The site on this target, a helix-turn-helix type 11 domain-containing protein from Bacillota, poses a problem of mixed chemistry. Aromatic and aliphatic side chains lie among charged ones, mostly acidic, so a binder has to cover a greasy surface while accommodating groups that are costly to take out of water.

Target sequence: MADTGRDIVEYLQEFHKEERTAIKGRELCVLFNLTEKQLRNVVSGLRQDGEAVCSSSYGYWYSTDPEDIEKTMRRLEGQVKNMNISIAGLKKVLMGGAK

The starting design, an 81-residue minibinder: SVTLESMEGTVRRALAYMQRLVRKNAGDKARARERIESAYLAGLHGLKWLFRRSDLSEEQGAGLVAQLDAVFDLVMEENNS

The two are predicted to dock like this:
């Protein structure tokens, strides 16, 4: 069943509602018996569905506070920027680095 | 649908994780302690949440908490040694 995402949302809404009380991803993995890859996939799906799962270097929490949402968005935008830099590097190899 | 076996598995995984925290932070015992305490509190909240979704008796739930307490004490002794 795909209830793990709902369970994580309910858990975070009860115990981890602010950045200062964030739970580390590894701790969520222990609780919900997930690998870190599985957890990232579940969180990604929750965000795509409009759930306010926030994160920072301190871990995960649930909050609709605009500041928390914006901080999480900036973190994700940074990851996209890094991916684009890598893609640009490969494009250079393809177009001119074959020598 | 949460079972005793599943919750005992959670406690065993918590032990392994906390022992890993001791090893990863061997050069900084204060940081190791802070990480272990945080993991312990998350574990307590997790067991409470799981227990409410189980058919376990209050005695069984108290036993799981006692197991987590024993894990925490063991890991803290290892960290202090």
């Amino acid at each position: 069943m795909a209830d793990t995402g709902r369970d994580i949302v309910e858990y975070l809404q009860e115990f981890h509602k602010e950045e200062r009380t964030a739970i580390k991803g590894r701790e969520l993995c222990v609780l919900f018996n997930l690998t870190e890859k599985q957890l990232r996939n579940v969180v990604s799906g929750l965000r795509q569905d409009g759930e306010a799962v926030c994160s920072s270097s301190y871990g995960y929490w649930y909050s609709t506070d605009p500041e928390d949402i914006e901080k999480t968005m900036r973190r994700l935008e940074g990851q996209v920027k890094n991916m684009n830099i890598s893609i640009a590097g490969l494009k250079k190899v393809l177009m001119g680095g074959a020598k | 649908s949460v079972t005793l076996e599943s919750m005992e598995g959670t406690v065993r995984r918590a032990l392994a994780y906390m022992q890993r925290l001791v090893r990863k932070n061997a050069g900084d015992k204060a940081r190791a302690r802070e990480r272990i305490e945080s993991a312990y509190l998350a574990g307590l909240h997790g067991l409470k949440w799981l227990f409410r979704r189980s058919d376990l008796s209050e005695e069984q739930g108290a036993g799981l908490v006692a197991q987590l307490d024993a894990v925490f004490d063991l890991v803290m002794e290892e960290n202090n040694s």

All structures and binding effects here come from computation rather than measurement. The binder's first helix lies against target R26, E27, V30, L31 and N33, while its second covers target Y11, F15 and F32 and reaches the acidic D7, E10 and E14. Each mutant makes one substitution in the working design, the best binder so far, and is compared with it.

## Mutant 1: W49H

When W49H is introduced, predicted binding is greatly weakened. Binder W49, on the second helix, rests against target D7, Y11, F15 and F32; with histidine, no reliable bound arrangement emerges. The smaller, more polar ring probably suits these aromatic neighbours poorly.

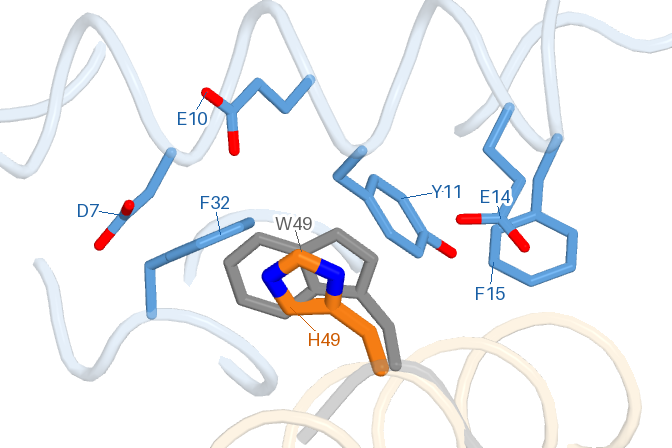
W49H overlaid on the earlier pose, with the old side chain gray, the new one orange and target residues, including Y11, F15 and F32, blue. Only one of the repeated predictions is pictured each time, with dashes for its possible hydrogen bonds; only those that persist from model to model count as bonds in the text.

## Mutant 2: Y17F

Against the working design, Y17F is predicted to lose heavily. Binder Y17, on the first helix, lies across target R26, E27 and V30, and the mutant cannot be placed with confidence. Only a hydroxyl is removed, which suggests that this polar tip matters beside the charged residues.

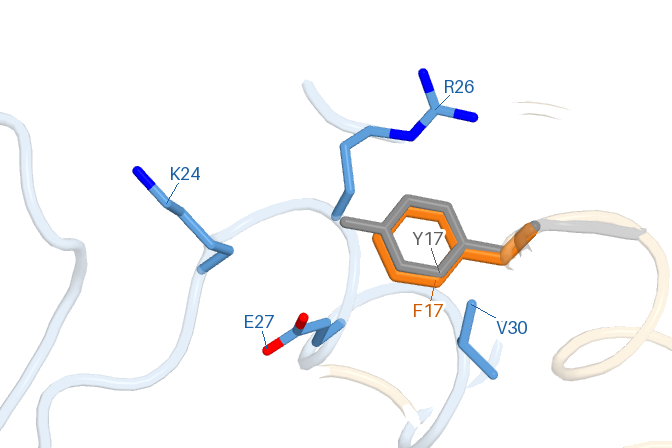
Y17F overlaid on the earlier pose, near target K24, R26, E27 and V30.

## Mutant 3: S38F

Think of S38F as a large downgrade to modelled binding. Binder S38, on the second helix, only grazes target E27. Phenylalanine leaves the docking uncertain, perhaps because a bulky nonpolar ring crowds that carboxylate.

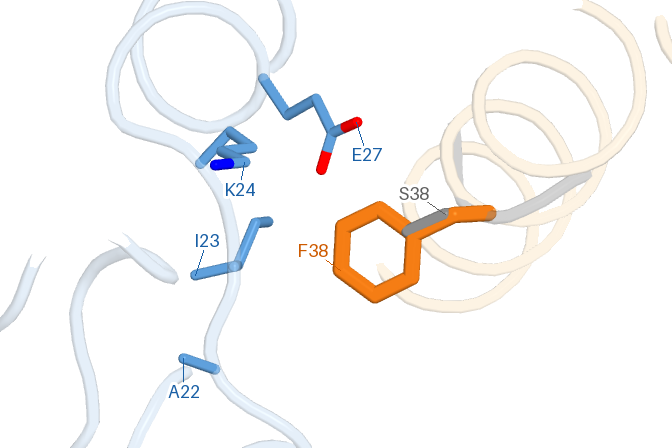
S38F overlaid on the earlier pose, near target A22, I23, K24 and E27.

## Mutant 4: W49E

With W49E, the binder is expected to hold the target far more loosely. No dependable complex remains once tryptophan's packing is gone. Glutamate plausibly costs twice, uncovering the target's aromatic rings and bringing negative charge toward target D7.

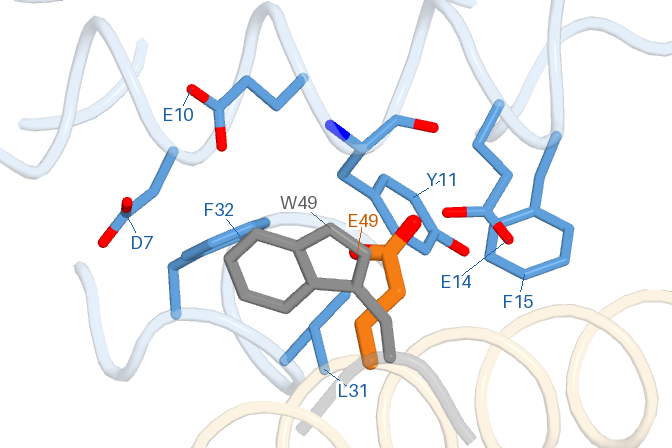
W49E overlaid on the earlier pose, with target residues including D7, Y11, F15 and F32.

## Mutant 5: A39I

Introducing A39I weakens predicted binding. Binder A39 makes only glancing contact with target E27, and the isoleucine mutant has no well-defined placement. A branched side chain may fit this helical position less well, but so slight a contact explains little.

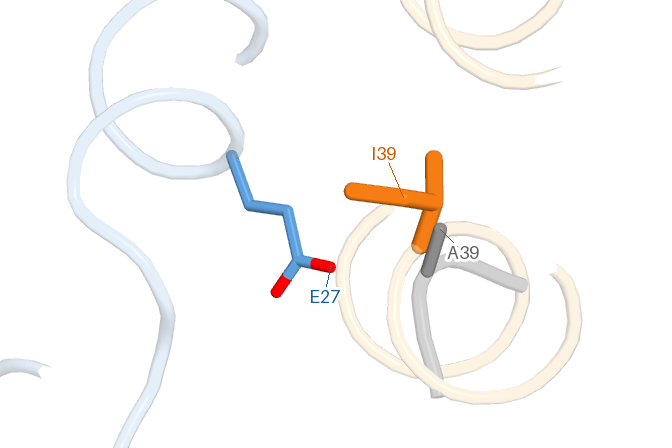
A39I overlaid on the earlier pose, beside target E27.

## Mutant 6: R20L

Compared with the working design, R20L loses by a wide margin in computed binding. Binder R20, on the first helix, sits near the like-charged target R26. Leucine should remove that repulsion, yet it yields no credible complex, a result the contacts do not explain.

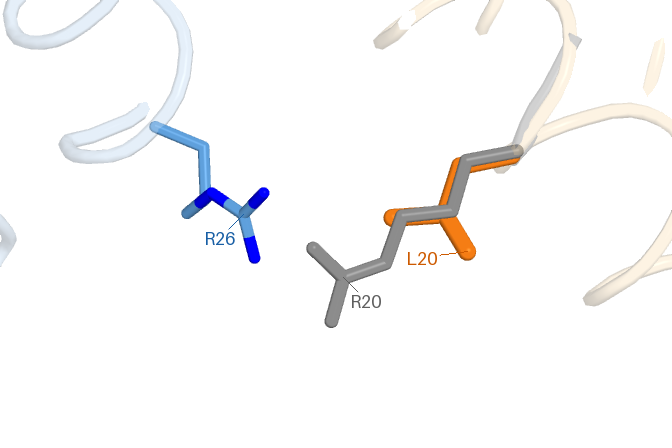
R20L overlaid on the earlier pose, beside target R26.

## Mutant 7: R20V

R20V amounts to a predicted downgrade. Valine also removes the positive charge near target R26, and also leaves the binding geometry unresolved. Together, the two substitutions suggest that this position prefers a long or polar side chain to a purely greasy one. The starting sequence remains the working design.

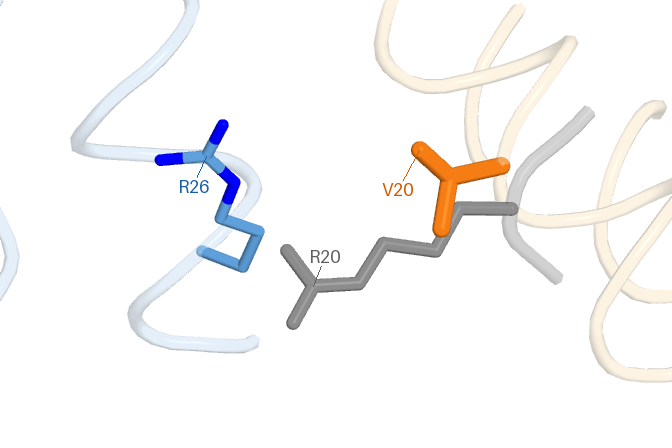
R20V beside target R26.

## Mutant 8: W49F

With W49F, the binder is predicted to bind more tightly. Phenylalanine keeps tryptophan's contacts with target D7, Y11 and F32, and trades target F15 for E10. A compact, nonpolar ring may settle better into this patch than the larger indole. W49F is carried forward.

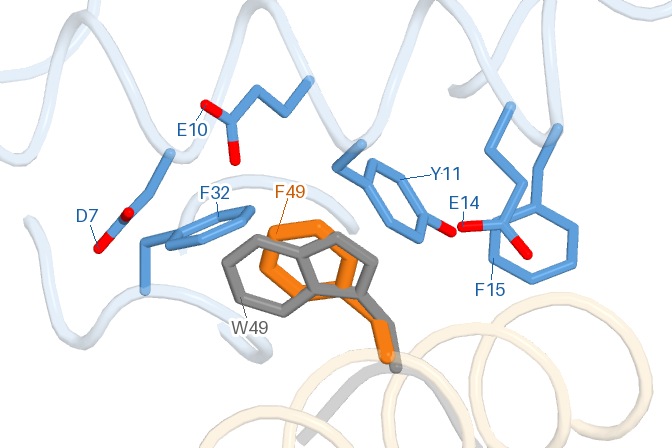
W49F among target D7, E10, Y11, E14, F15 and F32.

## Mutant 9: K24E

When K24E enters the working design, modelled binding improves. Binder K24, on the first helix, has no lasting contact with the target, whereas E24 forms a salt bridge with target R26. Binder R35 now also lies near that arginine, but the new attraction apparently outweighs the repulsion. K24E is kept alongside W49F.

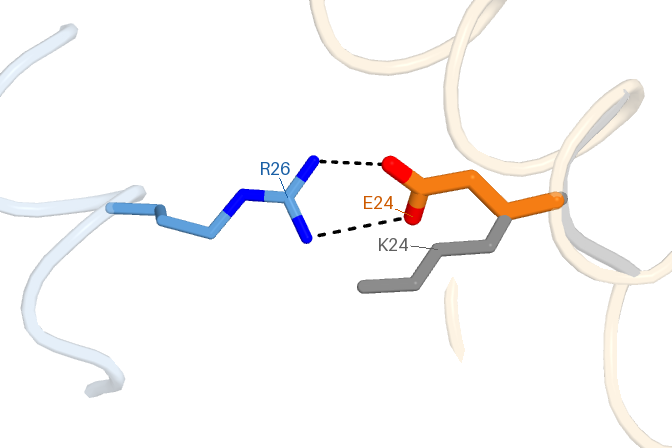
K24E beside target R26.

## Mutant 10: Y17K

Y17K falls far behind the working design in predicted binding. At this stage binder Y17 hydrogen-bonds to target E27 as well as lying against R26, E27 and V30. Lysine could in principle pair with the glutamate, but no trustworthy complex appears, possibly because it lacks the ring's flat surface and repels target R26.

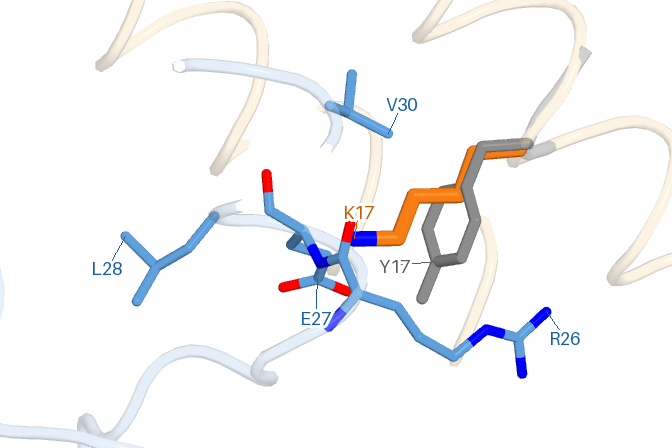
Y17K overlaid on the earlier pose, near target R26, E27, L28 and V30.

## Mutant 11: F49L

Think of F49L as a steep drop in expected affinity. Binder F49 nestles against target D7, E10, Y11 and F32, while the leucine mutant finds no convincing fit. Hydrophobicity alone seems insufficient here, and the shape of an aromatic ring probably matters too.

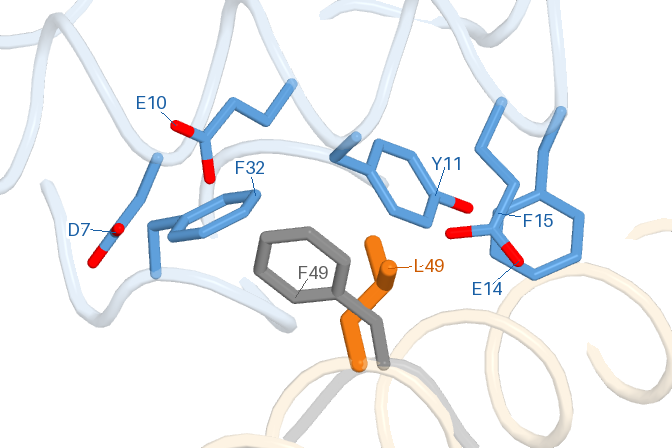
F49L overlaid on the earlier pose, with target residues including D7, E10, Y11 and F32.

## Mutant 12: Y17R

As for Y17R, the computed binding is much looser. Tyrosine's packing and its hydrogen bond to target E27 give way to an uncertain placement. Since phenylalanine, lysine and arginine all fare poorly, the position appears to need ring and hydroxyl together.

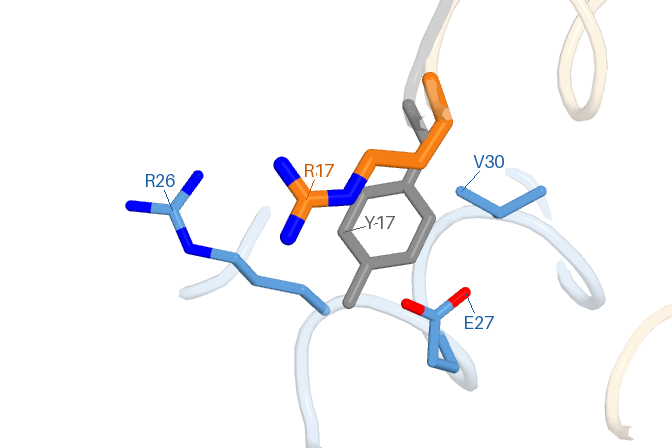
Y17R near target R26, E27 and V30.

## Mutant 13: R52F

Putting R52F into the working design weakens predicted binding. Binder R52, on the second helix, forms a salt bridge with target E14. Phenylalanine finds no consistent partner and the binder docks differently, suggesting that the charge pair helps set its orientation.

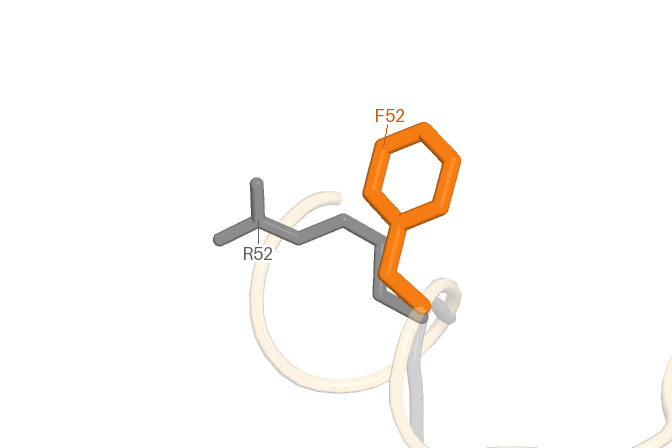
R52F with the old binder overlaid on the new pose and no target residue close enough to draw.

## Mutant 14: F49Y

Against the working design, F49Y is expected to lose badly. Adding a hydroxyl to the ring that meets target D7, E10, Y11 and F32 leaves the bound structure in doubt. The hydroxyl may lack room, or be buried without a hydrogen-bond partner. The same group that seems valuable at binder position 17 looks costly here.

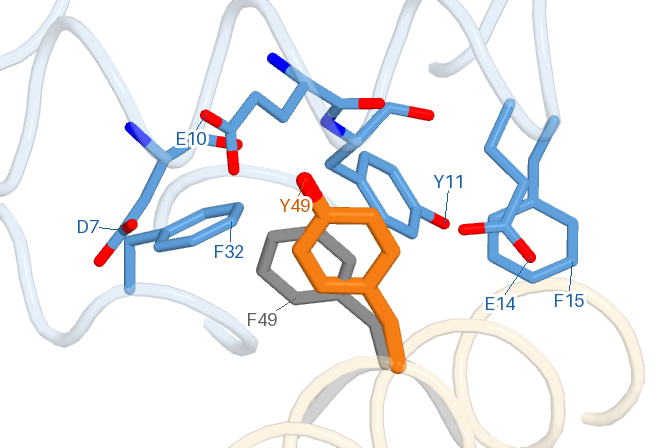
F49Y overlaid on the earlier pose, with target residues including D7, E10, Y11 and F32.

## Mutant 15: R52D

Read R52D as a downgrade to modelled binding. The salt bridge to target E14 disappears, aspartate makes no stable contact, and the binder sits differently. Repulsion may contribute, but neutral phenylalanine also loses, so the missing charge pair is the simpler inference.

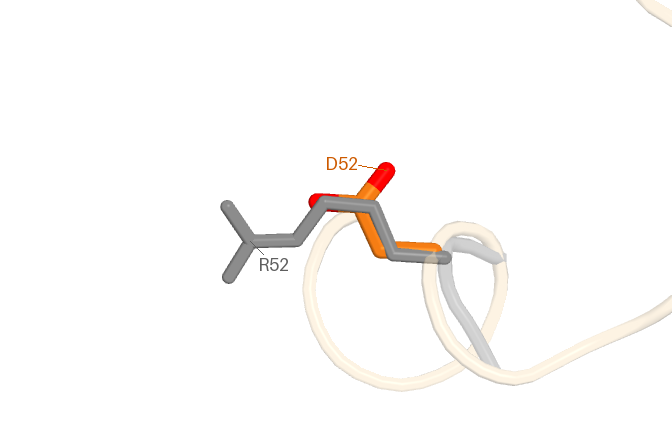
R52D with the old binder overlaid on the new pose and no target residue near enough to show.

## Mutant 16: T10H

With T10H, the binder is predicted to bind far more loosely. Threonine and histidine both touch target L31 from the first helix. Elsewhere, binder A42 gains packing against target E27 and binder L50 against target L31, while binder Y17 loses its hydrogen bond to target E27. The larger side chain may shift the interface, though these changes do not clearly account for so large a loss.

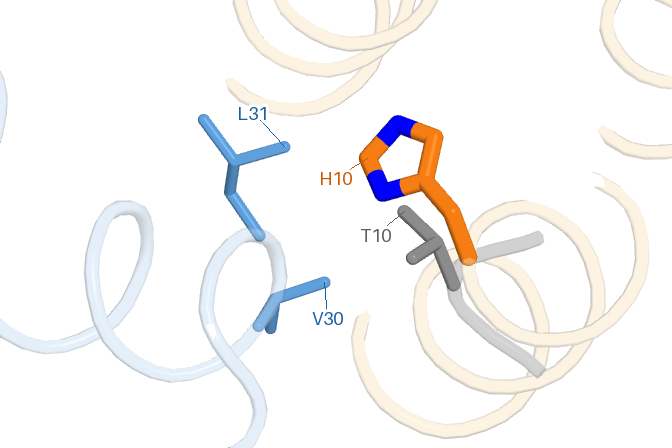
T10H beside target V30 and L31.

## Mutant 17: L50F

When L50F is introduced, predicted binding improves greatly. In the working design, binder L50, on the second helix, only brushes target L31; phenylalanine lies against both L31 and F32, probably filling out the hydrophobic interface. Target E27 gains a hydrogen bond from binder S38 and packing from binder A42. It loses its hydrogen bond to binder Y17, so that bond alone is unlikely to explain the preference for tyrosine. L50F is kept.

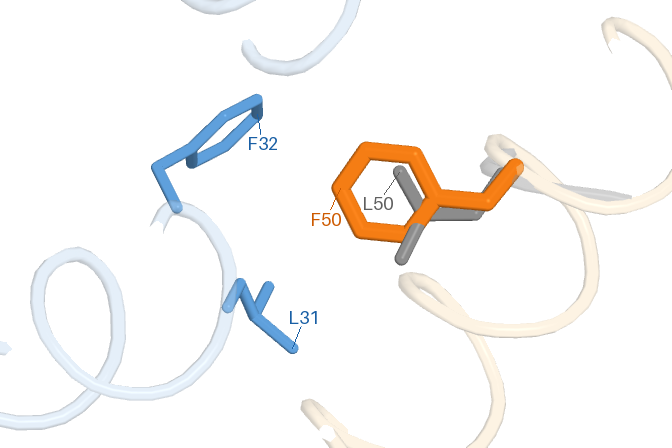
L50F beside target L31 and F32.

## What the target asks of a binder

The best design overall combines K24E, W49F and L50F. It has a confidently modelled interface and is predicted to bind far better than the start.

Final sequence: SVTLESMEGTVRRALAYMQRLVRENAGDKARARERIESAYLAGLHGLKFFFRRSDLSEEQGAGLVAQLDAVFDLVMEENNS

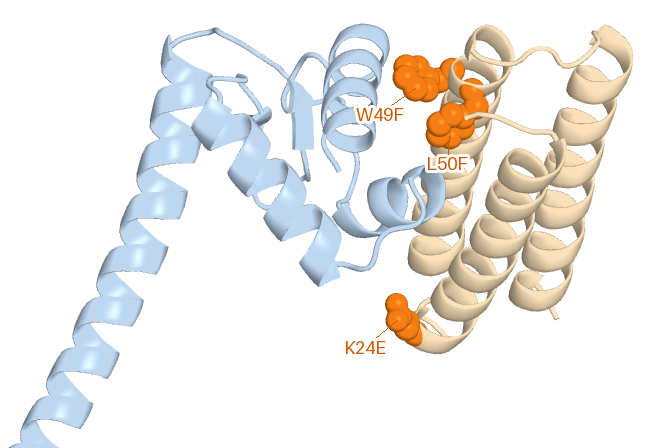
The final complex, with the target pale blue, the binder pale orange and the side chains changed by K24E, W49F and L50F as orange spheres.

The predictions favor a nonpolar aromatic core. In the final complex, binder F49 covers target Y11, F15 and F32 and touches D7 and E10, while binder F50 covers target L31 and F32. On the first helix, they favor tyrosine at position 17, across target R26, E27 and V30, and threonine over histidine at position 10, beside target L31.

Around this core they favor complementary polar groups: binder E24 against target R26, binder R52 against target E14, and a small serine at binder position 38 beside target E27. Binder R53 pairs with target E10 and binder R13 hydrogen-bonds to the backbone of target V30, although no substitution tests either.

The predictions argue against tyrosine, histidine, glutamate or leucine at binder position 49, added bulk at 10, 38 or 39, and giving up Y17 or R52. They also disfavor replacing binder R20 with an aliphatic side chain, even though it sits near a like charge.